# Side-chain replacements in a minibinder against alkyl hydroperoxide reductase

The target was alkyl hydroperoxide reductase from *Actinoplanes*.

Target sequence: MRAVTGLLACLPLFLGACAADAEAADSPFAACTALPSTPTANSLPDLKLPCFTGQEQVSLRSLRGPAVVNIWASWCQPCRKELPIMQQLADTAGDRLTVLGVDTGDSREAGASFAADKSVTFPTLFDEDRKLVNAVGGINLPVTVFLDATGKTYVNLLPLDAAKLTAMIKEHTGVAVTL

Starting minibinder: QKSYLTEDTIPQIVIQLLFIVENKDEKIYEQIEEFLERAGKNVLEFIEKHEDKLEKIYEEEIDEYFDDKEKYKKSFKLIKKIVKKILKKLKKKQ

Co-folded model of the target and the binder:
Amino acid sequence: MRAVTGLLACLPLFLGACAADAEAADSPFAACTALPSTPTANSLPDLKLPCFTGQEQVSLRSLRGPAVVNIWASWCQPCRKELPIMQQLADTAGDRLTVLGVDTGDSREAGASFAADKSVTFPTLFDEDRKLVNAVGGINLPVTVFLDATGKTYVNLLPLDAAKLTAMIKEHTGVAVTL
Amino acid sequence: QKSYLTEDTIPQIVIQLLFIVENKDEKIYEQIEEFLERAGKNVLEFIEKHEDKLEKIYEEEIDEYFDDKEKYKKSFKLIKKIVKKILKKLKKKQ
Repeated sequence: MRAVTGLLACLPLFLGACAADAEAADSPFAACTALPSTPTANSLPDLKLPCFTGQEQVSLRSLRGPAVVNIWASWCQPCRKELPIMQQLADTAGDRLTVLGVDTGDSREAGASFAADKSVTFPTLFDEDRKLVNAVGGINLPVTVFLDATGKTYVNLLPLDAAKLTAMIKEHTGVAVTL
Repeated sequence: QKSYLTEDTIPQIVIQLLFIVENKDEKIYEQIEEFLERAGKNVLEFIEKHEDKLEKIYEEEIDEYFDDKEKYKKSFKLIKKIVKKILKKLKKKQ
């Protein structure tokens, strides 16, 4: 009887340290490849932000209006009521108006979980460093930027209900919606 | 930076500051200081000239977020004090 102590070094395969941050959580958001673009720069800040779904960098200056850019976070209490209204807008307006989210000052996991709980699926950018909200003068969330077809913007810094959102979309983009 | 400080956005910024002060959210406090480094002069000038306009134009928003007008008035006085304190601090850094 020969006792050969075979030390199987299975532990290098213990790549449980392979919990990679690069593994994007399951994203509830649509891909950003469908976002309408134009070579004519609009009045949004000159920023590129990663798409939440995937790693594509999206230039805000290239976004074609009419659009609504909604800046939110999972830790933002008024965003809990507003985000479902933004999803209803996306569903109702279809191709007549782009709805683009910007998840701001968040972890990807927290933003994804929050949006999934609200059944929110419109295309969304990830802005960990709060670049967009700072560039438009917001100090708190939510913030909504309206972009018209000519590239002109209007910045709204206060929470919106459905009636206020509908009125502002008409005023600042010319699109009529019923929410 | 200064493009966002317009006749339309400055009143909204003041309303945001009032909501932050009322809620005393500590994670927003650093954001207030950073923001006021950029915009505090414009905010204070607007407050000093136009505070009556804020109450009239944004009465619906103010009523939604404050239990009573006394809380609103106390928060408004506090935001003026905070803005002035931060602006003095920034002048010393320059």

All structures and binding effects described here were computed rather than measured.

## D8I, K27L and E60V

Binder D8, in helix 1, and E60, in helix 3, grazed target Y154 and K164 respectively, while loop residue K27 lay against target W75. With D8I, K27L and E60V, predicted affinity fell below that of the parent, the best design so far. The variant could not be placed reliably on the target. Exchanging three charges for hydrophobic groups may have suited these peripheral sites poorly.

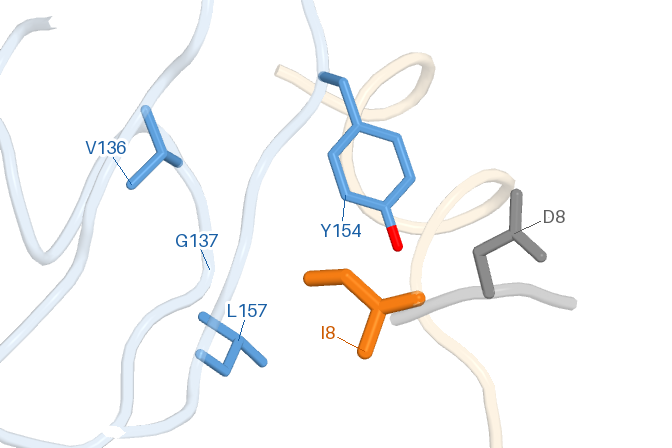
D8I near target Y154 and L157, with the old side chain gray, the new one orange and target residues blue. These views use one predicted model apiece and draw its polar contacts as dashes; the description keeps to bonds found in a majority of the models.

## Q12H and K27A

Binder Q12, in helix 1, hydrogen-bonded to the backbone of target V155 and L157 and rested against L157 and L158; K27 touched target W75. The Q12H, K27A variant was computed to rank below the parent, and its binding mode was uncertain. A rigid imidazole may not reach the backbone groups available to glutamine, although the shortened K27 could also have mattered.

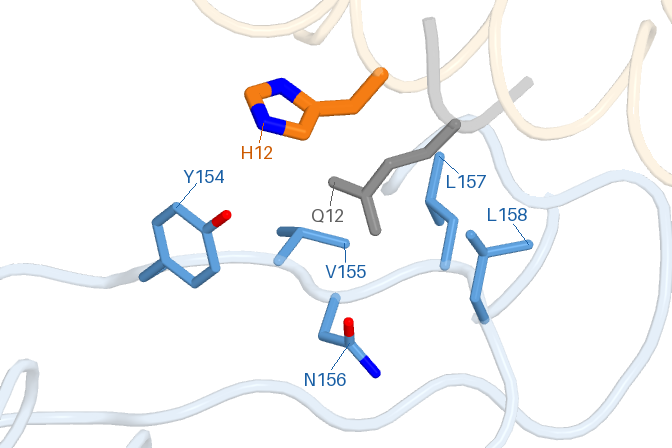
Q12H beside target residues Y154 to L158.

## Y4L and Y58F

Binder Y4, in the N-terminal loop, lay against target V136 and G137, whereas Y58 in helix 3 had no persistent target contact. Y4L with Y58F gave a weaker predicted binder, with no dependable placement. Removing the ring at position 4 was the more direct change to the interface, but an effect of Y58F on the fold could not be excluded.

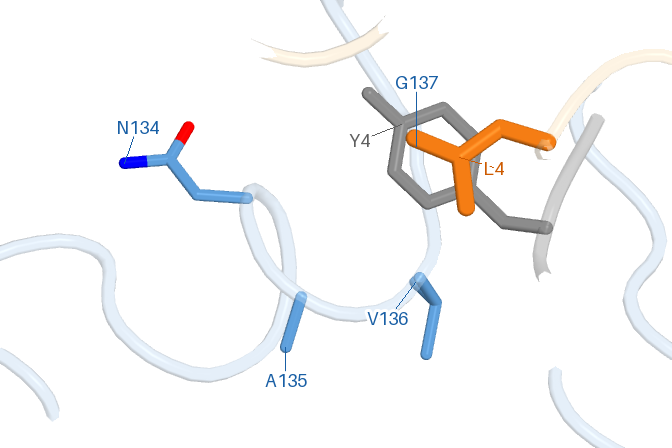
Y4L, laid onto the parent's pose, near target V136 and G137.

## Q12R and F35L

Binder Q12 bonded to the target backbone at V155 and L157, and F35 in helix 2 met target I139. In the prediction, Q12R with F35L appeared to hurt binding, and the complex was poorly defined. Arginine is longer than glutamine and lacks its acceptor oxygen, while leucine offers less surface than phenylalanine; either could have spoiled the fit.

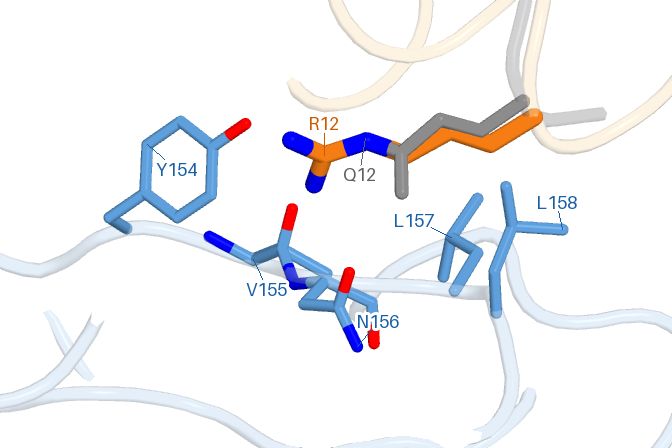
Q12R, laid onto the parent's pose, beside target V155, L157 and L158.

## T9H and A39V

Binder T9, in helix 1, only brushed target V155 and L157, and loop residue A39 made no lasting contact. With T9H and A39V, modelled affinity increased greatly, and this variant became the parent.

H9 lay against target Y154 and hydrogen-bonded to the V155 backbone, while V39 still had no steady partner. The binder also shifted. Its Y4 left target G137, reached P45 and V155, and bonded to the S43 backbone; its Q16 lost backbone bonds to target I139 and N140. Histidine's combination of a flat ring and polar nitrogens plausibly suited this strand, though its contribution was not separated from that of V39.

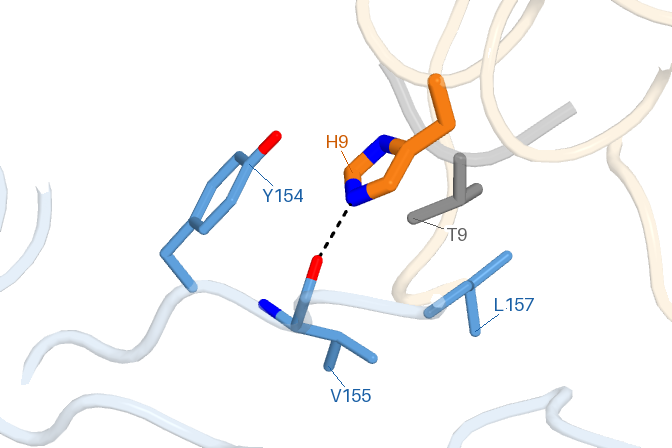
T9H beside target Y154, V155 and L157.

## H9Q, R38K and Y65M

Binder H9 engaged target Y154 and V155. R38, in helix 2, hydrogen-bonded to target N134 and the G138 backbone and touched G137. Y65, in helix 3, met target L158 and bonded to K164 and the P159 backbone. Predicted affinity dropped sharply with H9Q, R38K and Y65M, and no reliable complex emerged. Two rings and a guanidinium group were lost together, so the cost could not be assigned to one site.

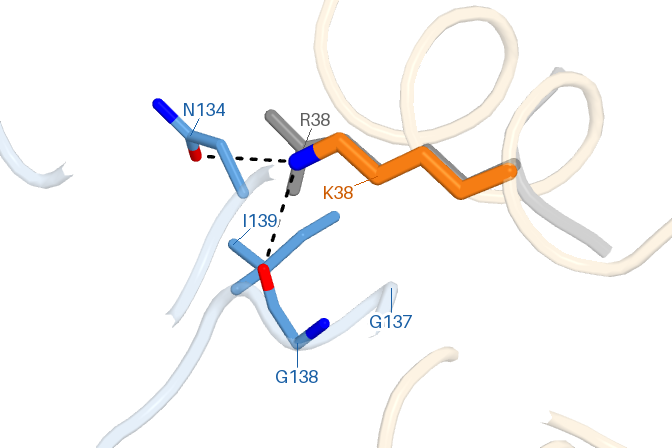
R38K near target N134, G137 and G138.

## I13T, I15Q and V43A

In binder helix 1, I13 grazed target L157 and I15 rested on target L158; V43 in helix 3 had no regular contact. The I13T, I15Q, V43A variant was computed to rank above the parent and replaced it.

T13 lightly touched target I139 and L157, Q15 kept the L158 contact, and A43 met target G137. As the binder shifted, H9 reached target L157, and Q16 regained contact with target I139, including the backbone bond. Binder Y4 lost target A135, while Q16 and R38 lost hydrogen bonds to target N140 and N134 respectively. Smaller side chains at 13 and 43 may have allowed closer seating against the target loop.

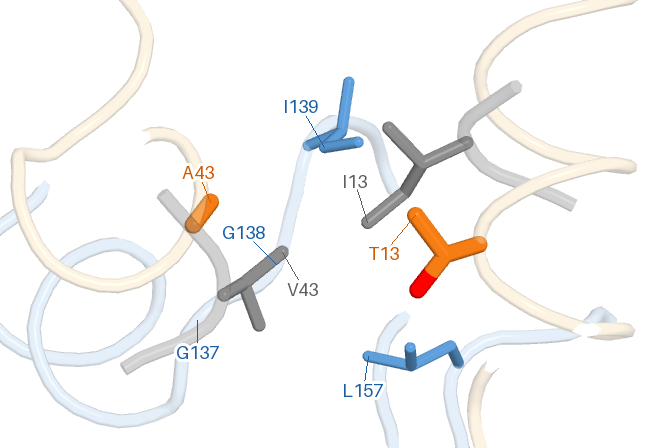
V43A and I13T near target G137, I139 and L157, with the old binder laid onto the new pose.

## Y4F, Q16L and G40E

Binder Y4 bonded to the target S43 backbone and touched P45, V136 and V155. Q16, in helix 1, bonded to the backbone of target I139, N140 and L157, and the backbone of binder loop residue G40 bonded to target N134. Y4F, Q16L and G40E yielded a far weaker predicted binder whose position was unresolved. Neither phenylalanine nor leucine can form side-chain hydrogen bonds, a likely cause, and glutamate may have strained the loop.

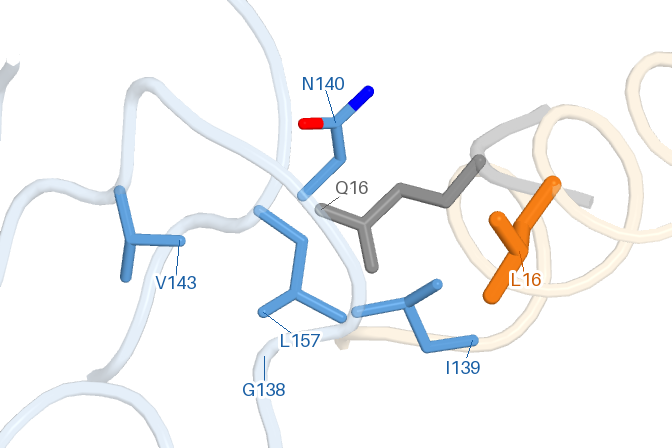
Q16L, laid onto the parent's pose, near target I139, N140 and L157.

## Q1N, Q16H and L17M

Binder Q1 had no stable target contact, Q16 bridged the target loops bearing I139 and L157, and L17 in helix 1 touched I139. The combination of Q1N, Q16H and L17M appeared very damaging to computed binding.

H16 still lay against target I139 and L157 but made none of glutamine's backbone bonds, and neither N1 nor M17 held a contact. Binder L5 lost target V155, and both H9 and Q12 lost target Y154. Occupying the space at position 16 thus seemed insufficient without the amide, although L17M may have shared the cost.

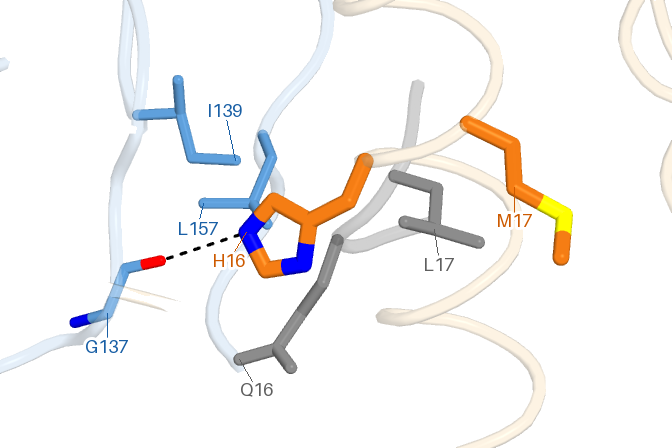
Q16H and L17M near target I139 and L157, with the old binder laid onto the new pose.

## V39F and I47L

Binder V39, in the loop after helix 2, and I47, in helix 3, both touched target I139 in the parent. With V39F and I47L, modelled affinity decreased steeply and the binding mode became uncertain. Both replacements remained hydrophobic, suggesting that size and branching mattered around I139.

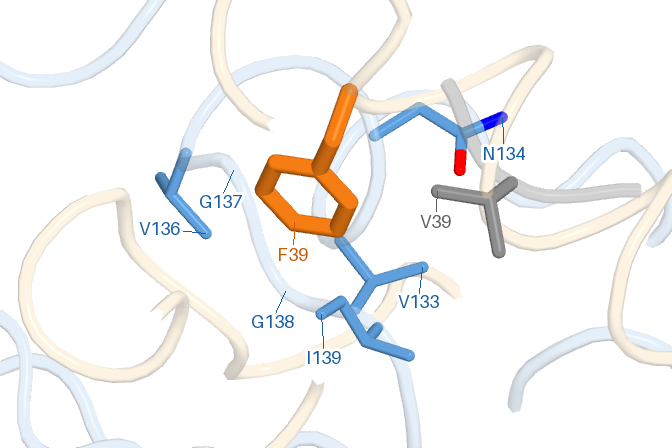
V39F, laid onto the parent's pose, near target residues V136 to I139.

## E33K and R38K

In binder helix 2, E33 had no consistent target contact, and R38 now only skimmed target R130 and N134. Predicted affinity fell greatly with E33K and R38K, and the variant could not be positioned with confidence. Such sparse contacts did not explain the result.

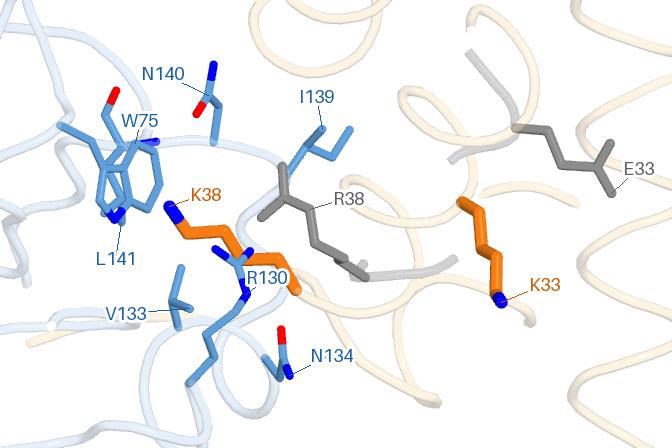
R38K and E33K, laid onto the parent's pose, with target W75, R130 and N134.

## H9E and Q16M

Binder H9 lay against target Y154 and L157 and bonded to the V155 backbone, while Q16 bonded to the backbone of target I139, N140 and L157. The H9E, Q16M variant was computed to rank far below the parent, without a well-defined complex. Glutamate lacks histidine's ring and hydrogen-bond donor, and methionine approximates glutamine's length without its amide, so both anchors were probably compromised.

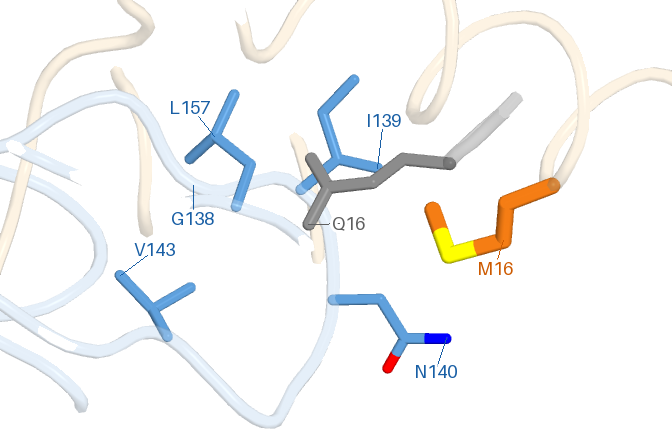
Q16M, laid onto the parent's pose, near target I139, N140 and L157.

## Q12V, R38D and V39Y

Binder Q12 now hydrogen-bonded to target Y154 and the L157 backbone. R38 skimmed target R130 and N134, and V39 touched target I139. Q12V, R38D and V39Y produced a much weaker predicted binder with no trustworthy placement. Valine could not reproduce glutamine's bonds, and tyrosine, like phenylalanine before it, may have crowded position 39. The effect of the charge reversal at 38 was unclear.

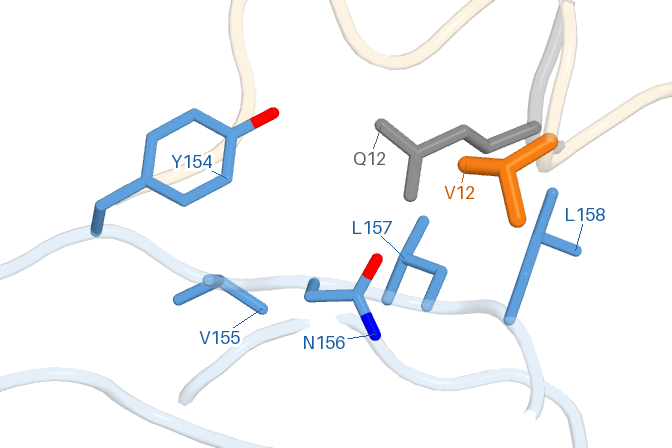
Q12V, laid onto the parent's pose, beside target Y154, L157 and L158.

## Q12L and I47L

Binder Q12 combined its hydrogen bonds with packing against target L157 and L158, and I47 met target I139. In the prediction, Q12L with I47L seemed to impair binding severely, leaving the pose in doubt. Leucine might suit the neighboring target leucines but would leave glutamine's polar partners unsatisfied. The altered branching at 47 remained another possible cause.

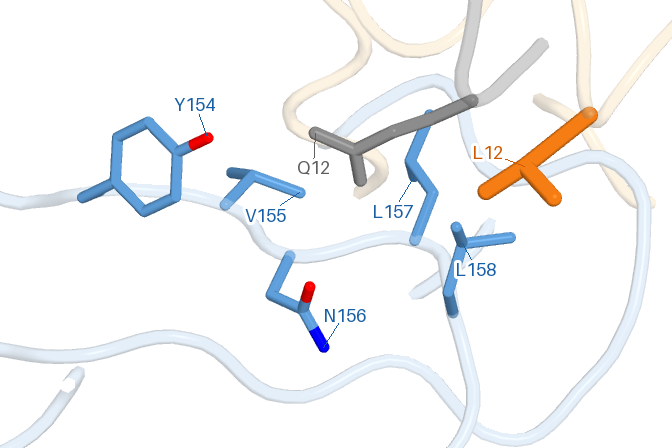
Q12L, laid onto the parent's pose, beside target Y154, L157 and L158.

## G40M and N42Y

The backbone of binder G40 bonded to target N134, and N42 in helix 3 bonded to the target A135 backbone. With G40M and N42Y, modelled affinity decreased greatly, and no dependable arrangement was found. Glycine permits backbone angles that other residues disfavor, and asparagine bonds at short range, so larger residues may have disrupted this close approach.

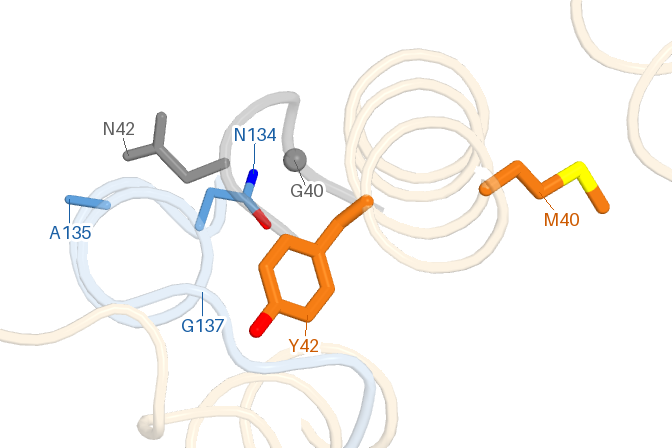
N42Y and G40M, laid onto the parent's pose, near target N134, A135 and G137.

## Q12F and T13I

Binder Q12 bonded to target Y154 and L157, while T13 lightly touched target I139 and L157. Predicted affinity went down sharply with Q12F and T13I, and the binder's location was uncertain. Since earlier parents had accommodated I13, the bulky, nonpolar ring at 12 was the likelier cause.

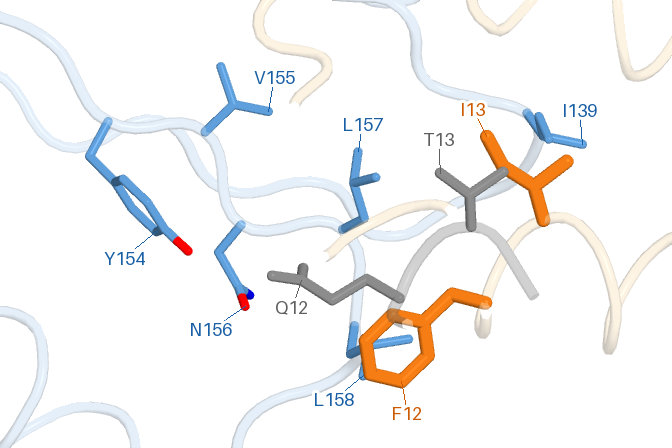
Q12F and T13I, laid onto the parent's pose, near target I139, Y154 and L157.

## L5M and H9I

Binder L5, in the N-terminal loop, lay against target G137, V155 and L157, and H9 engaged target Y154, V155 and L157. The L5M, H9I variant was computed to rank far below the parent and lacked a reliable pose. Isoleucine offered neither histidine's ring nor its hydrogen bond, and flexible methionine may have fitted less snugly than leucine.

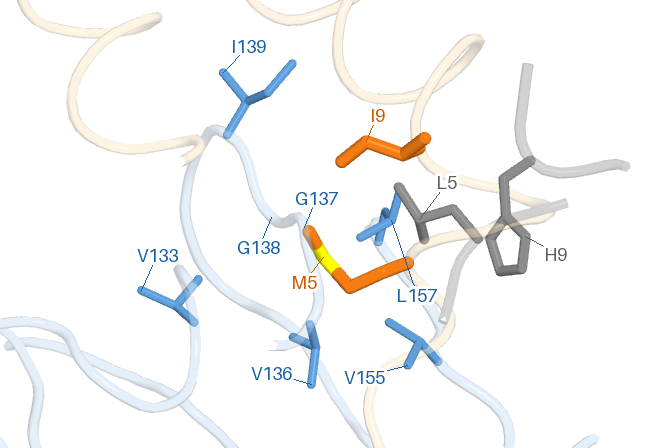
L5M and H9I, laid onto the parent's pose, near target G137, V155 and L157.

## Interface features favored by the predictions

The best design carried T9H, I13T, I15Q, A39V and V43A. It ranked far above the start in predicted binding, and its interface was modelled with confidence.

Final minibinder: QKSYLTEDHIPQTVQQLLFIVENKDEKIYEQIEEFLERVGKNALEFIEKHEDKLEKIYEEEIDEYFDDKEKYKKSFKLIKKIVKKILKKLKKKQ

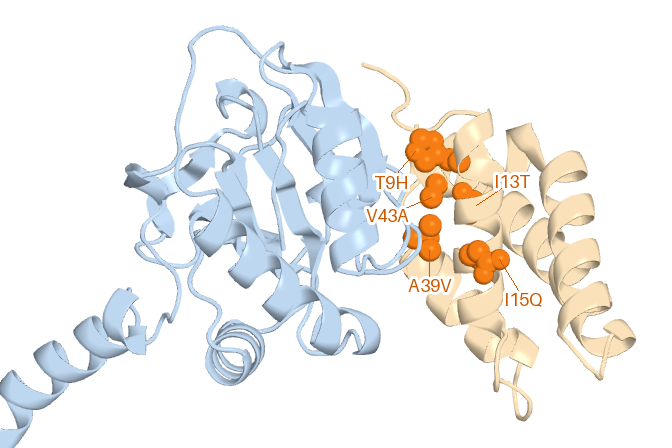
The final complex, with the target pale blue, the binder pale orange and side chains differing from the start as orange spheres.

The predictions favored a binder that paired hydrogen bonds to the target backbone with closely fitted hydrophobic packing. Helix 1 carried the polar core: histidine at 9 against target Y154 and V155, glutamine at 12 against Y154 and L157, and glutamine at 16 bridging I139, N140 and L157. Binder Y4 supplied a ring and a hydrogen bond near target S43 and P45, with L5 lying against target V155 and L157.

Target I139 was surrounded by the hydrophobic binder residues L17, I20, F35, V39 and I47. Compact residues suited the approach to target N134, A135 and G137, namely binder G40, N42 and A43, while T13 and Q15 showed that not every contact with a target leucine required a hydrophobic partner.

Because replacements were always combined, these preferences remained inferences. The predictions nevertheless argued against replacing binder H9, Q12 or Q16, even with other polar residues, and against removing Y4, placing aromatic rings at 39, enlarging 40 or 42, or exchanging I47 for leucine.